Side-chain swaps in a minibinder against a DUF4258 domain-containing protein

The starting design is an 80-residue minibinder whose two helices lie against a DUF4258 domain-containing protein from Archangium violaceum. All structures and binding effects described here come from computational prediction, not from measurement.

Target: MSPQPLSEGYSLSQHAQQRMRMRGIPLEAVCAALWYGRVVRTRDAEFYVIGHQEIRRYAHEGIDLTAYEGVHVVCTDEGHILTVYRNRDLSHLRPRRYRSHWHHRGQR

Starting binder: DKFLLKELRFFKNRVREDLRYVEELAEELLEAAEDGDVSEEEMREMVRRFRNARRVFREHAQQLLEVLDDIEEAVEKALQ

Backbone model:
């Protein structure tokens, strides 16, 4: 079966397709993450995530993303989709200042 | 394949970041427990954050282990 089209500029490797099958993540979820997801850029990676914030945002436009909560689409520098997975806890994406609140109360 | 190695590096880096964060929260939580000047509400929030950080680590670690299994399988297949 031919892979379905993706957003312009992205390609889906056979490796990523295997991960999608193993993890039950359909192509529509990948496309949704690329179109509606937040972009997270780290030193070593760029990835797209659908969280509660995106679900609320697009619900106002009549777009229901609830089935895709927690979908991560990981991309290489060349625009290949490396892998996809699901993790609903997005606390690891929060800024460092969030952790600094704890230091105001204790010994330094 | 080249994607397996890239995926290994991705999850390795996620796990490394997760463990640094877990260690930081554990240190803060244990210090707060000894100090005694942290409110019960603040302590419960710190425990919640620590618990969530552990969950994130566990999930990334499971993905990393899956990649390691796939690497081993690929090598075994090549040896046939």
């Amino acid at each position: 079966m031919s892979p379905q089209p993706l957003s312009e500029g992205y390609s889906l490797s056979q490796h990523a397709q295997q991960r999608m099958r193993m993890r039950g993540i359909p192509l529509e979820a990948v496309c949704a993450a690329l179109w509606y997801g937040r972009v997270v850029r780290t030193r070593d990676a760029e990835f797209y995530v659908i969280g509660h914030q995106e679900i609320r945002r697009y619900a106002h436009e009549g777009i229901d993303l609830t089935a895709y909560e927690g979908v991560h689409v990981v991309c290489t520098d060349e625009g290949h989709i490396l892998t996809v997975y699901r993790n609903r806890d997005l606390s690891h994406l929060r800024p460092r200042r969030y952790r600094s609140h704890w230091h105001h109360r204790g010994q330094r | 394949d080249k994607f397996l190695l890239k995926e290994l590096r991705f999850f390795k880096n996620r796990v490394r970041e997760d463990l640094r964060y877990v260690e930081e929260l554990a240190e803060e939580l244990l210090e707060a427990a000894e100090d005694g000047d942290v409110s019960e509400e603040e302590m419960r929030e710190m425990v919640r954050r620590f618990r969530n950080a552990r969950r994130v680590f566990r999930e990334h670690a499971q993905q990393l282990l899956e990649v390691l299994d796939d690497i081993e399988e690929a090598v075994e297949k090549a040896l046939q």

The binder's first helix sets F3, L4 and E7 against the target's helical H15, and F10 and F11 against its strands around Y85. From the second helix, V56 meets a target loop at D89 and H92, while Q63, E66 and D70 face the target's R19 and R23. Residues below are the binder's unless assigned to the target.

Round 1. When R20E and Q63N are introduced, the predicted complex is tighter. Position 20 has no stable contact before or after. Q63 hydrogen-bonds to target R23, whereas the shorter N63 only grazes target R23 and Y85. The contacts do not explain the gain, and neither swap can be credited alone. Both enter the running best.

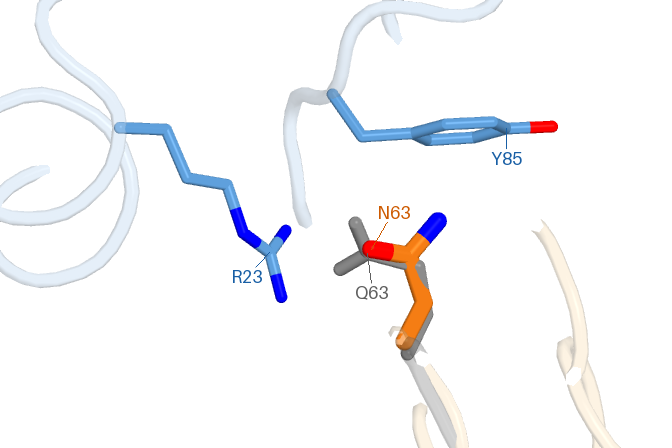
Q63N beside target R23 and Y85, with the old side chain gray, the new one orange and target residues blue. Dashes in these pictures mark polar contacts in a single prediction; the description keeps to bonds found in a majority of the models.

Round 2. It seems that E17L with E45Y, placed in the running best, is unfavorable to predicted binding. Leucine removes a like-charge approach to target D44, and position 45 stays out of contact. However, the pose shifts: L4 leaves target H15, and E7 gains target L82 but loses its packing on target R19 and its salt bridge to target R23. These losses may outweigh the relieved repulsion. Neither swap is kept.

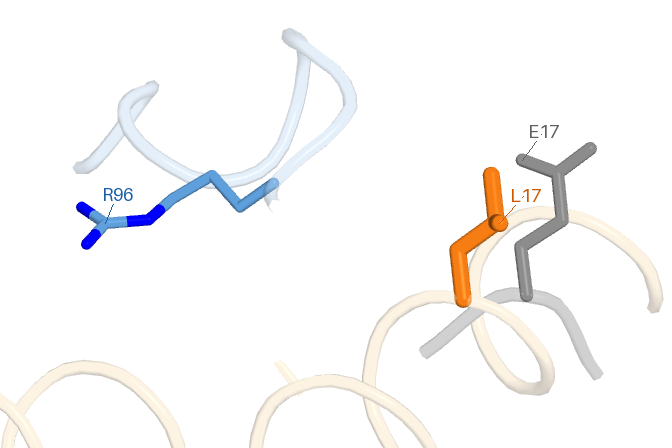
E17L near target R96.

Round 3. Computed scoring places F10M far below the running best. F10 packs against target A45, F47, V74 and Y85, and with methionine no reliable pose is found. A flexible chain probably covers this hydrophobic patch less well than a flat ring. F10 stays.

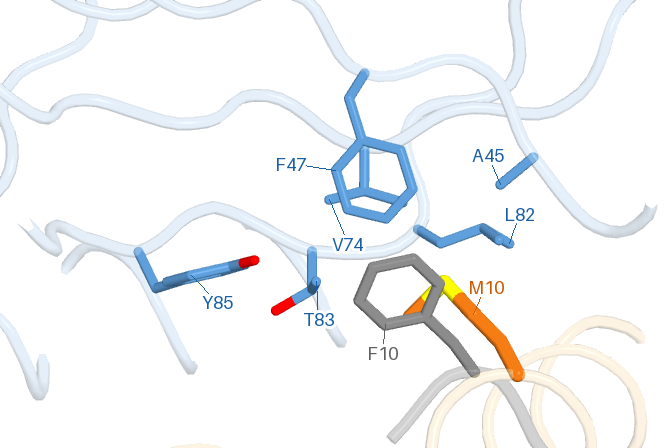
F10M among target A45, F47, V74 and Y85.

Round 4. On the matter of E7N, predicted binding suffers greatly. E7 hydrogen-bonds to target H15 and T83 and, in the starting design, forms salt bridges with target R19 and R23. Asparagine, shorter and neutral, gives no dependable pose, suggesting that the site needs reach, charge or both. E7 stays.

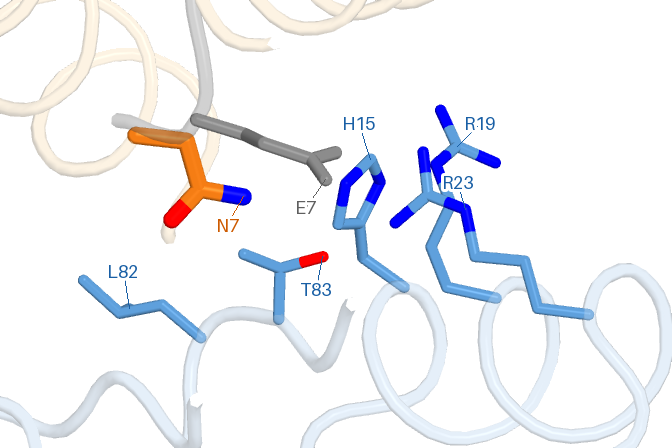
E7N facing target H15, R19, R23 and T83.

Round 5. When E7L is introduced, the modelled complex is much weaker. The binder again cannot be placed with confidence. Leucine offers bulk but no hydrogen bonds or charge, so packing alone appears insufficient in this polar, basic site. The swap is discarded.

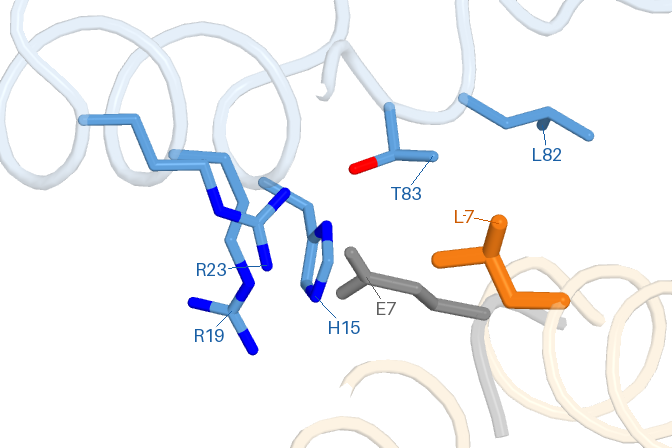
E7L facing target H15, R19, R23 and T83.

Round 6. V67T seems favorable to predicted binding. Valine and the similarly shaped threonine both just brush target R19. Elsewhere, E17 gains a backbone hydrogen bond with target R96, while E7 loses its packing on target R19 and its salt bridge to target R23. A hydroxyl may suit these charged surroundings, but the contacts offer no clear cause. T67 is carried forward.

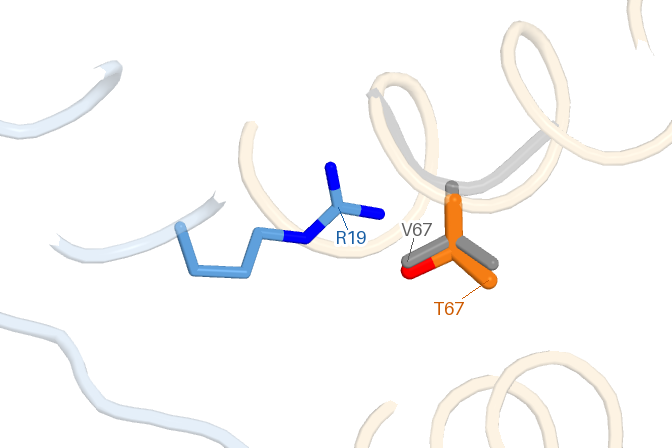
V67T next to target R19.

Round 7. Computed scoring places V56S above the running best. Valine rests on target D89 and H92. Serine keeps the contact with D89 and hydrogen-bonds to target N87, including through a backbone link, and H60 also gains a bond to that asparagine. The contacts of E17 and Y21 with target R96, and of N52 with target D89, disappear. A small polar residue plausibly lets the helix settle against this polar loop. S56 is carried forward.

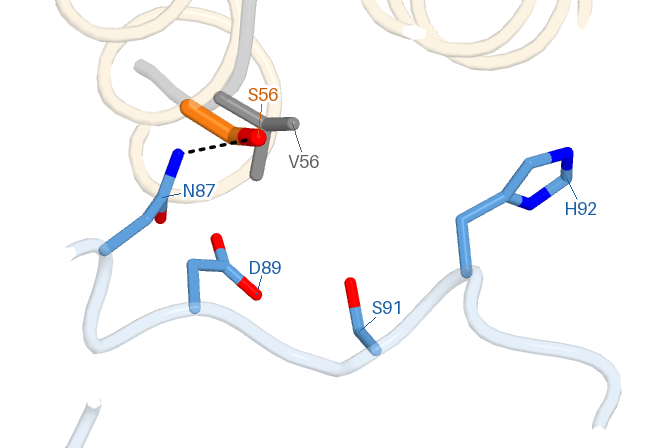
V56S beside target N87, D89, S91 and H92.

Round 8. As for F10M, now tried with T67 and S56 present, predicted binding suffers. This time a pose forms, with methionine touching target F47 and V74 but not A45 or Y85. R14 newly packs on target F47, apparently without making up for the ring's broader coverage. F10 is retained.

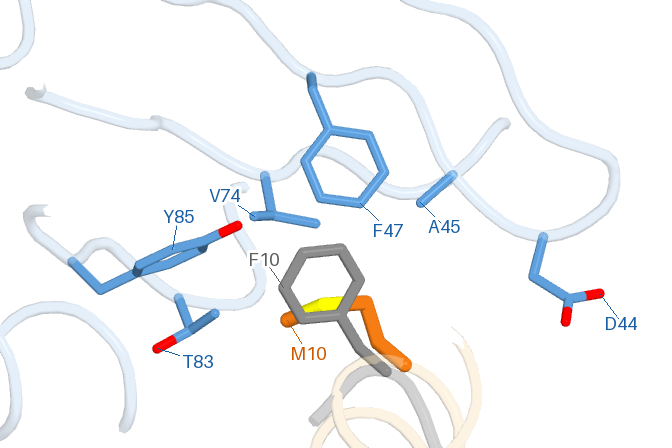
F10M among target A45, F47, V74 and Y85.

Round 9. When V75A is introduced, the predicted complex is about as tight as before. Neither side chain makes lasting contact with the target, which probably explains the indifference. The running best keeps V75.

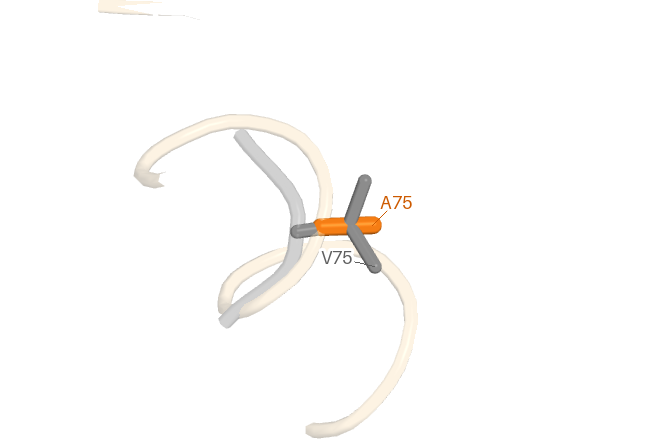
V75A, with the old binder laid onto the new pose and no target residue near enough to draw.

Round 10. F11H appears strongly unfavorable to predicted binding. Phenylalanine packs on target T83 and Y85, whereas histidine keeps only Y85. N63 gains a hydrogen bond to target R23, and E66 loses contact with target M22. The smaller, more polar ring seems a poor cover for this strand surface. F11 stays.

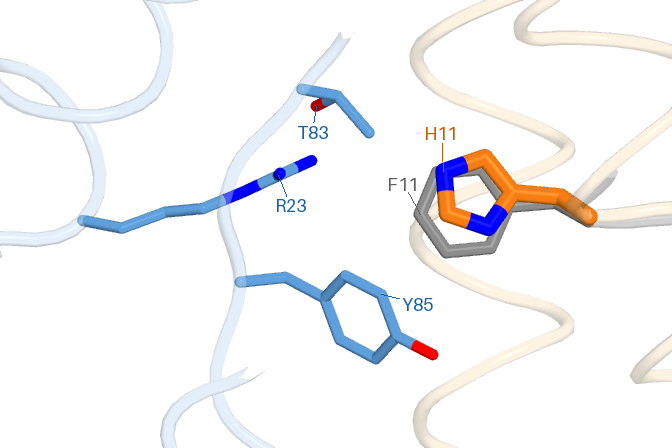
F11H near target R23, T83 and Y85.

Round 11. Computed scoring puts F10R with S56A far below the running best. No credible pose emerges. Arginine brings charge to the hydrophobic patch that F10 covers, and alanine removes the hydroxyl beside target N87. Either could contribute, and both are dropped.

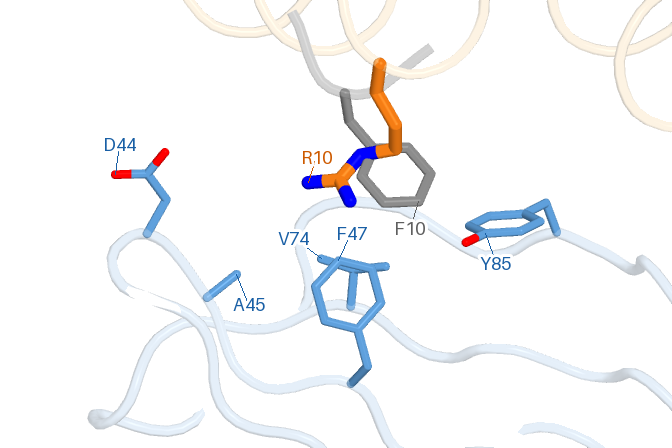
F10R among target D44, A45, F47, V74 and Y85.

Round 12. On the matter of E59K, predicted binding is essentially unaffected. Glutamate only skims target R86, N87 and R88. Lysine packs on target N87, while S56 loses a hydrogen bond to it. These changes may cancel, and charge at this position seems to matter little. E59 remains.

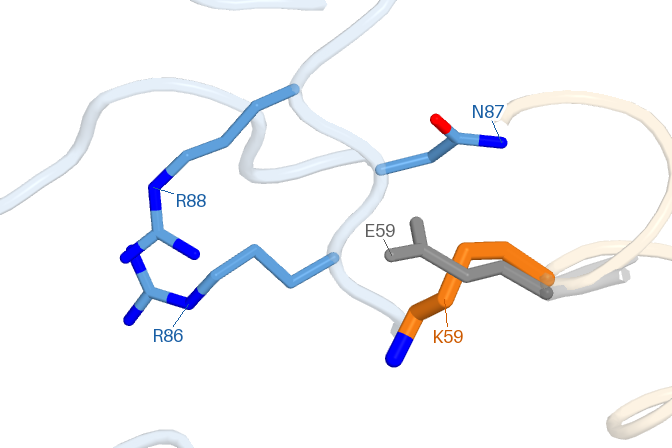
E59K beside target R86, N87 and R88.

Round 13. When E7L and S56L are introduced, the modelled complex is far weaker. No trustworthy pose remains, and neither leucine can supply the side-chain hydrogen bonds of the residue it replaces. E7L alone abolished the pose in round 5, so little can be concluded about L56. Neither is kept.

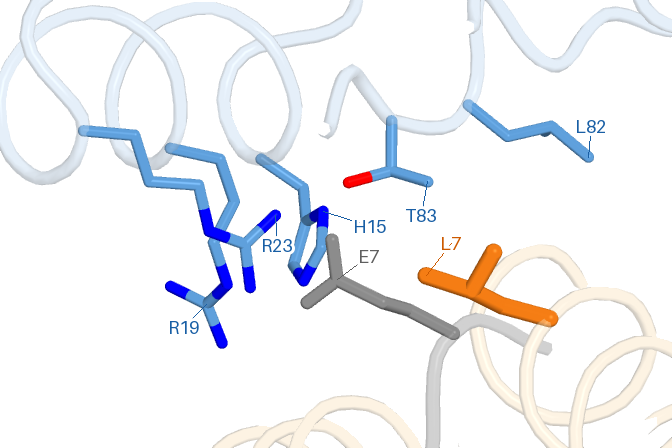
E7L facing target H15, R19, R23 and T83.

Round 14. It seems that R14Y is unfavorable to predicted binding. Arginine lightly touches target T42, F47 and Y85, whereas tyrosine packs on target F47 and H92. N52 regains target D89, but H60 loses its hydrogen bond to target N87. The ring may disturb how the loop is seated, offsetting the added packing. R14 stays.

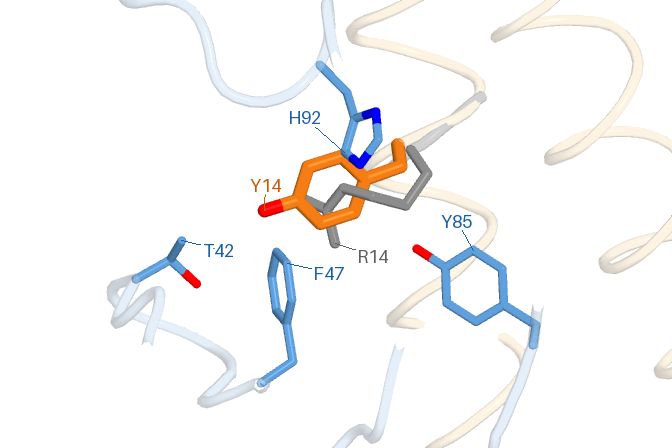
R14Y near target T42, F47, Y85 and H92.

Round 15. Computed scoring ranks S56Y far beneath the running best. Tyrosine packs on target N87 and L90 in place of serine's hydrogen bonds. The pose shifts, and R16 comes close to the like-charged target R43. The ring is probably too large to allow a close approach to the loop. S56 stays.

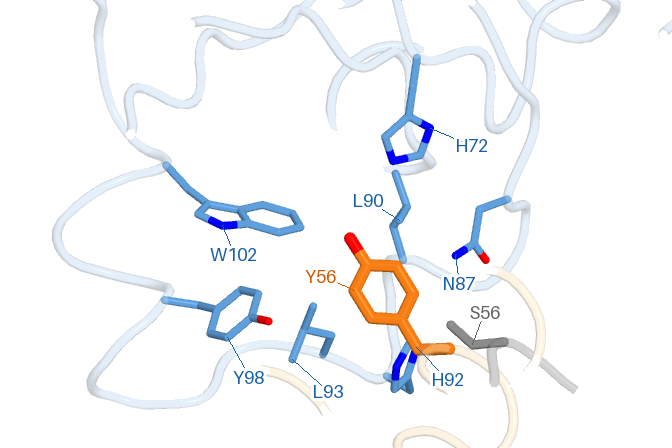
S56Y among target residues including N87, L90 and H92.

Round 16. With E7S and F11P, predicted binding suffers severely. The binder finds no convincing pose. Serine lacks the reach and charge that E7 directs at target H15, R19 and T83, and proline removes the ring from target T83 and Y85 and may bend the helix. Their effects cannot be separated, and both are discarded.

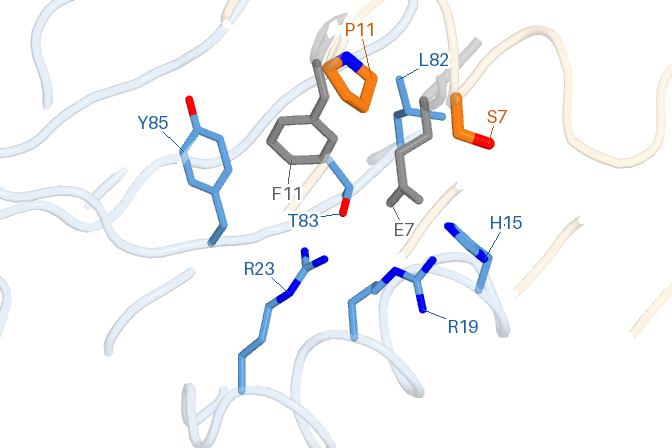
E7S and F11P, laid onto the earlier pose, near target H15, R19, T83 and Y85.

Round 17. When F3S and L4F are introduced, the predicted complex is weaker. F3 spans target S13, H15 and L82, but serine touches only H15. F4, like L4, packs on that histidine, and S56 gains a hydrogen bond to target H92. Lost coverage at position 3 is a plausible cause, though it is not tested alone. Neither swap is kept.

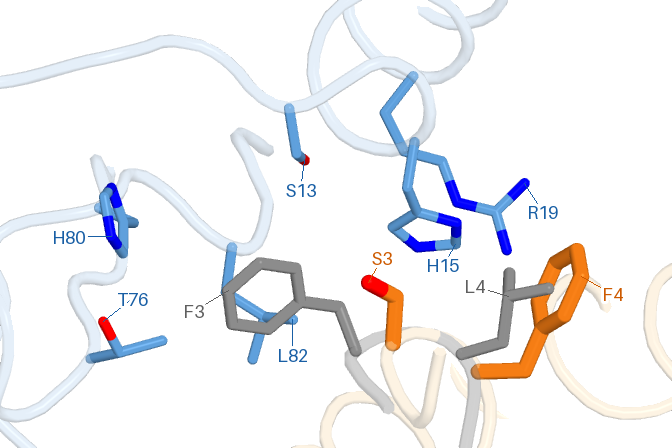
F3S and L4F near target S13, H15 and L82.

The best design overall is that of round 7, carrying R20E, Q63N, V67T and V56S. It has a confidently modelled interface and is predicted to bind far better than the start.

Final binder: DKFLLKELRFFKNRVREDLEYVEELAEELLEAAEDGDVSEEEMREMVRRFRNARRSFREHAQNLLETLDDIEEAVEKALQ

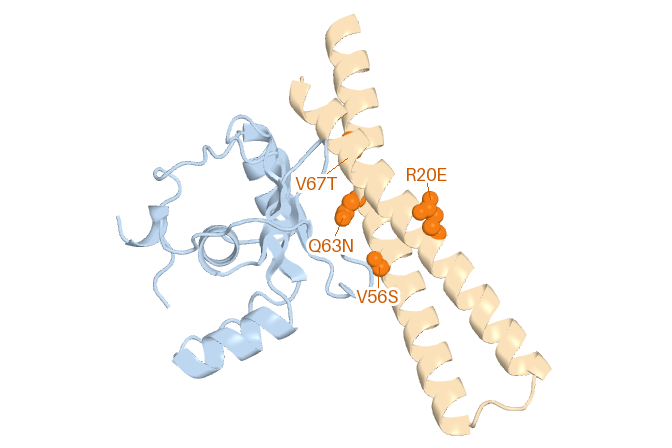
The final complex, with the target pale blue, the binder pale orange and side chains that differ from the start as orange spheres.

The predictions favor a first helix with phenylalanines at positions 10 and 11, covering the target's hydrophobic surface around F47, V74, T83 and Y85, and a glutamate at position 7 to engage target H15, R19 and T83. Beside these, they favor keeping the F3 and L4 pair against target H15. On the second helix, they favor a small polar residue at position 56, which joins H60 in bonding to target N87, and threonine over valine at position 67. E66 and D70 pair with target R23 and R19, although neither is varied here. The swaps at positions 59 and 75 make little difference. The predictions argue against neutral replacements for E7, flexible or polar substitutes for F10 and F11, and tyrosine at position 14 or 56.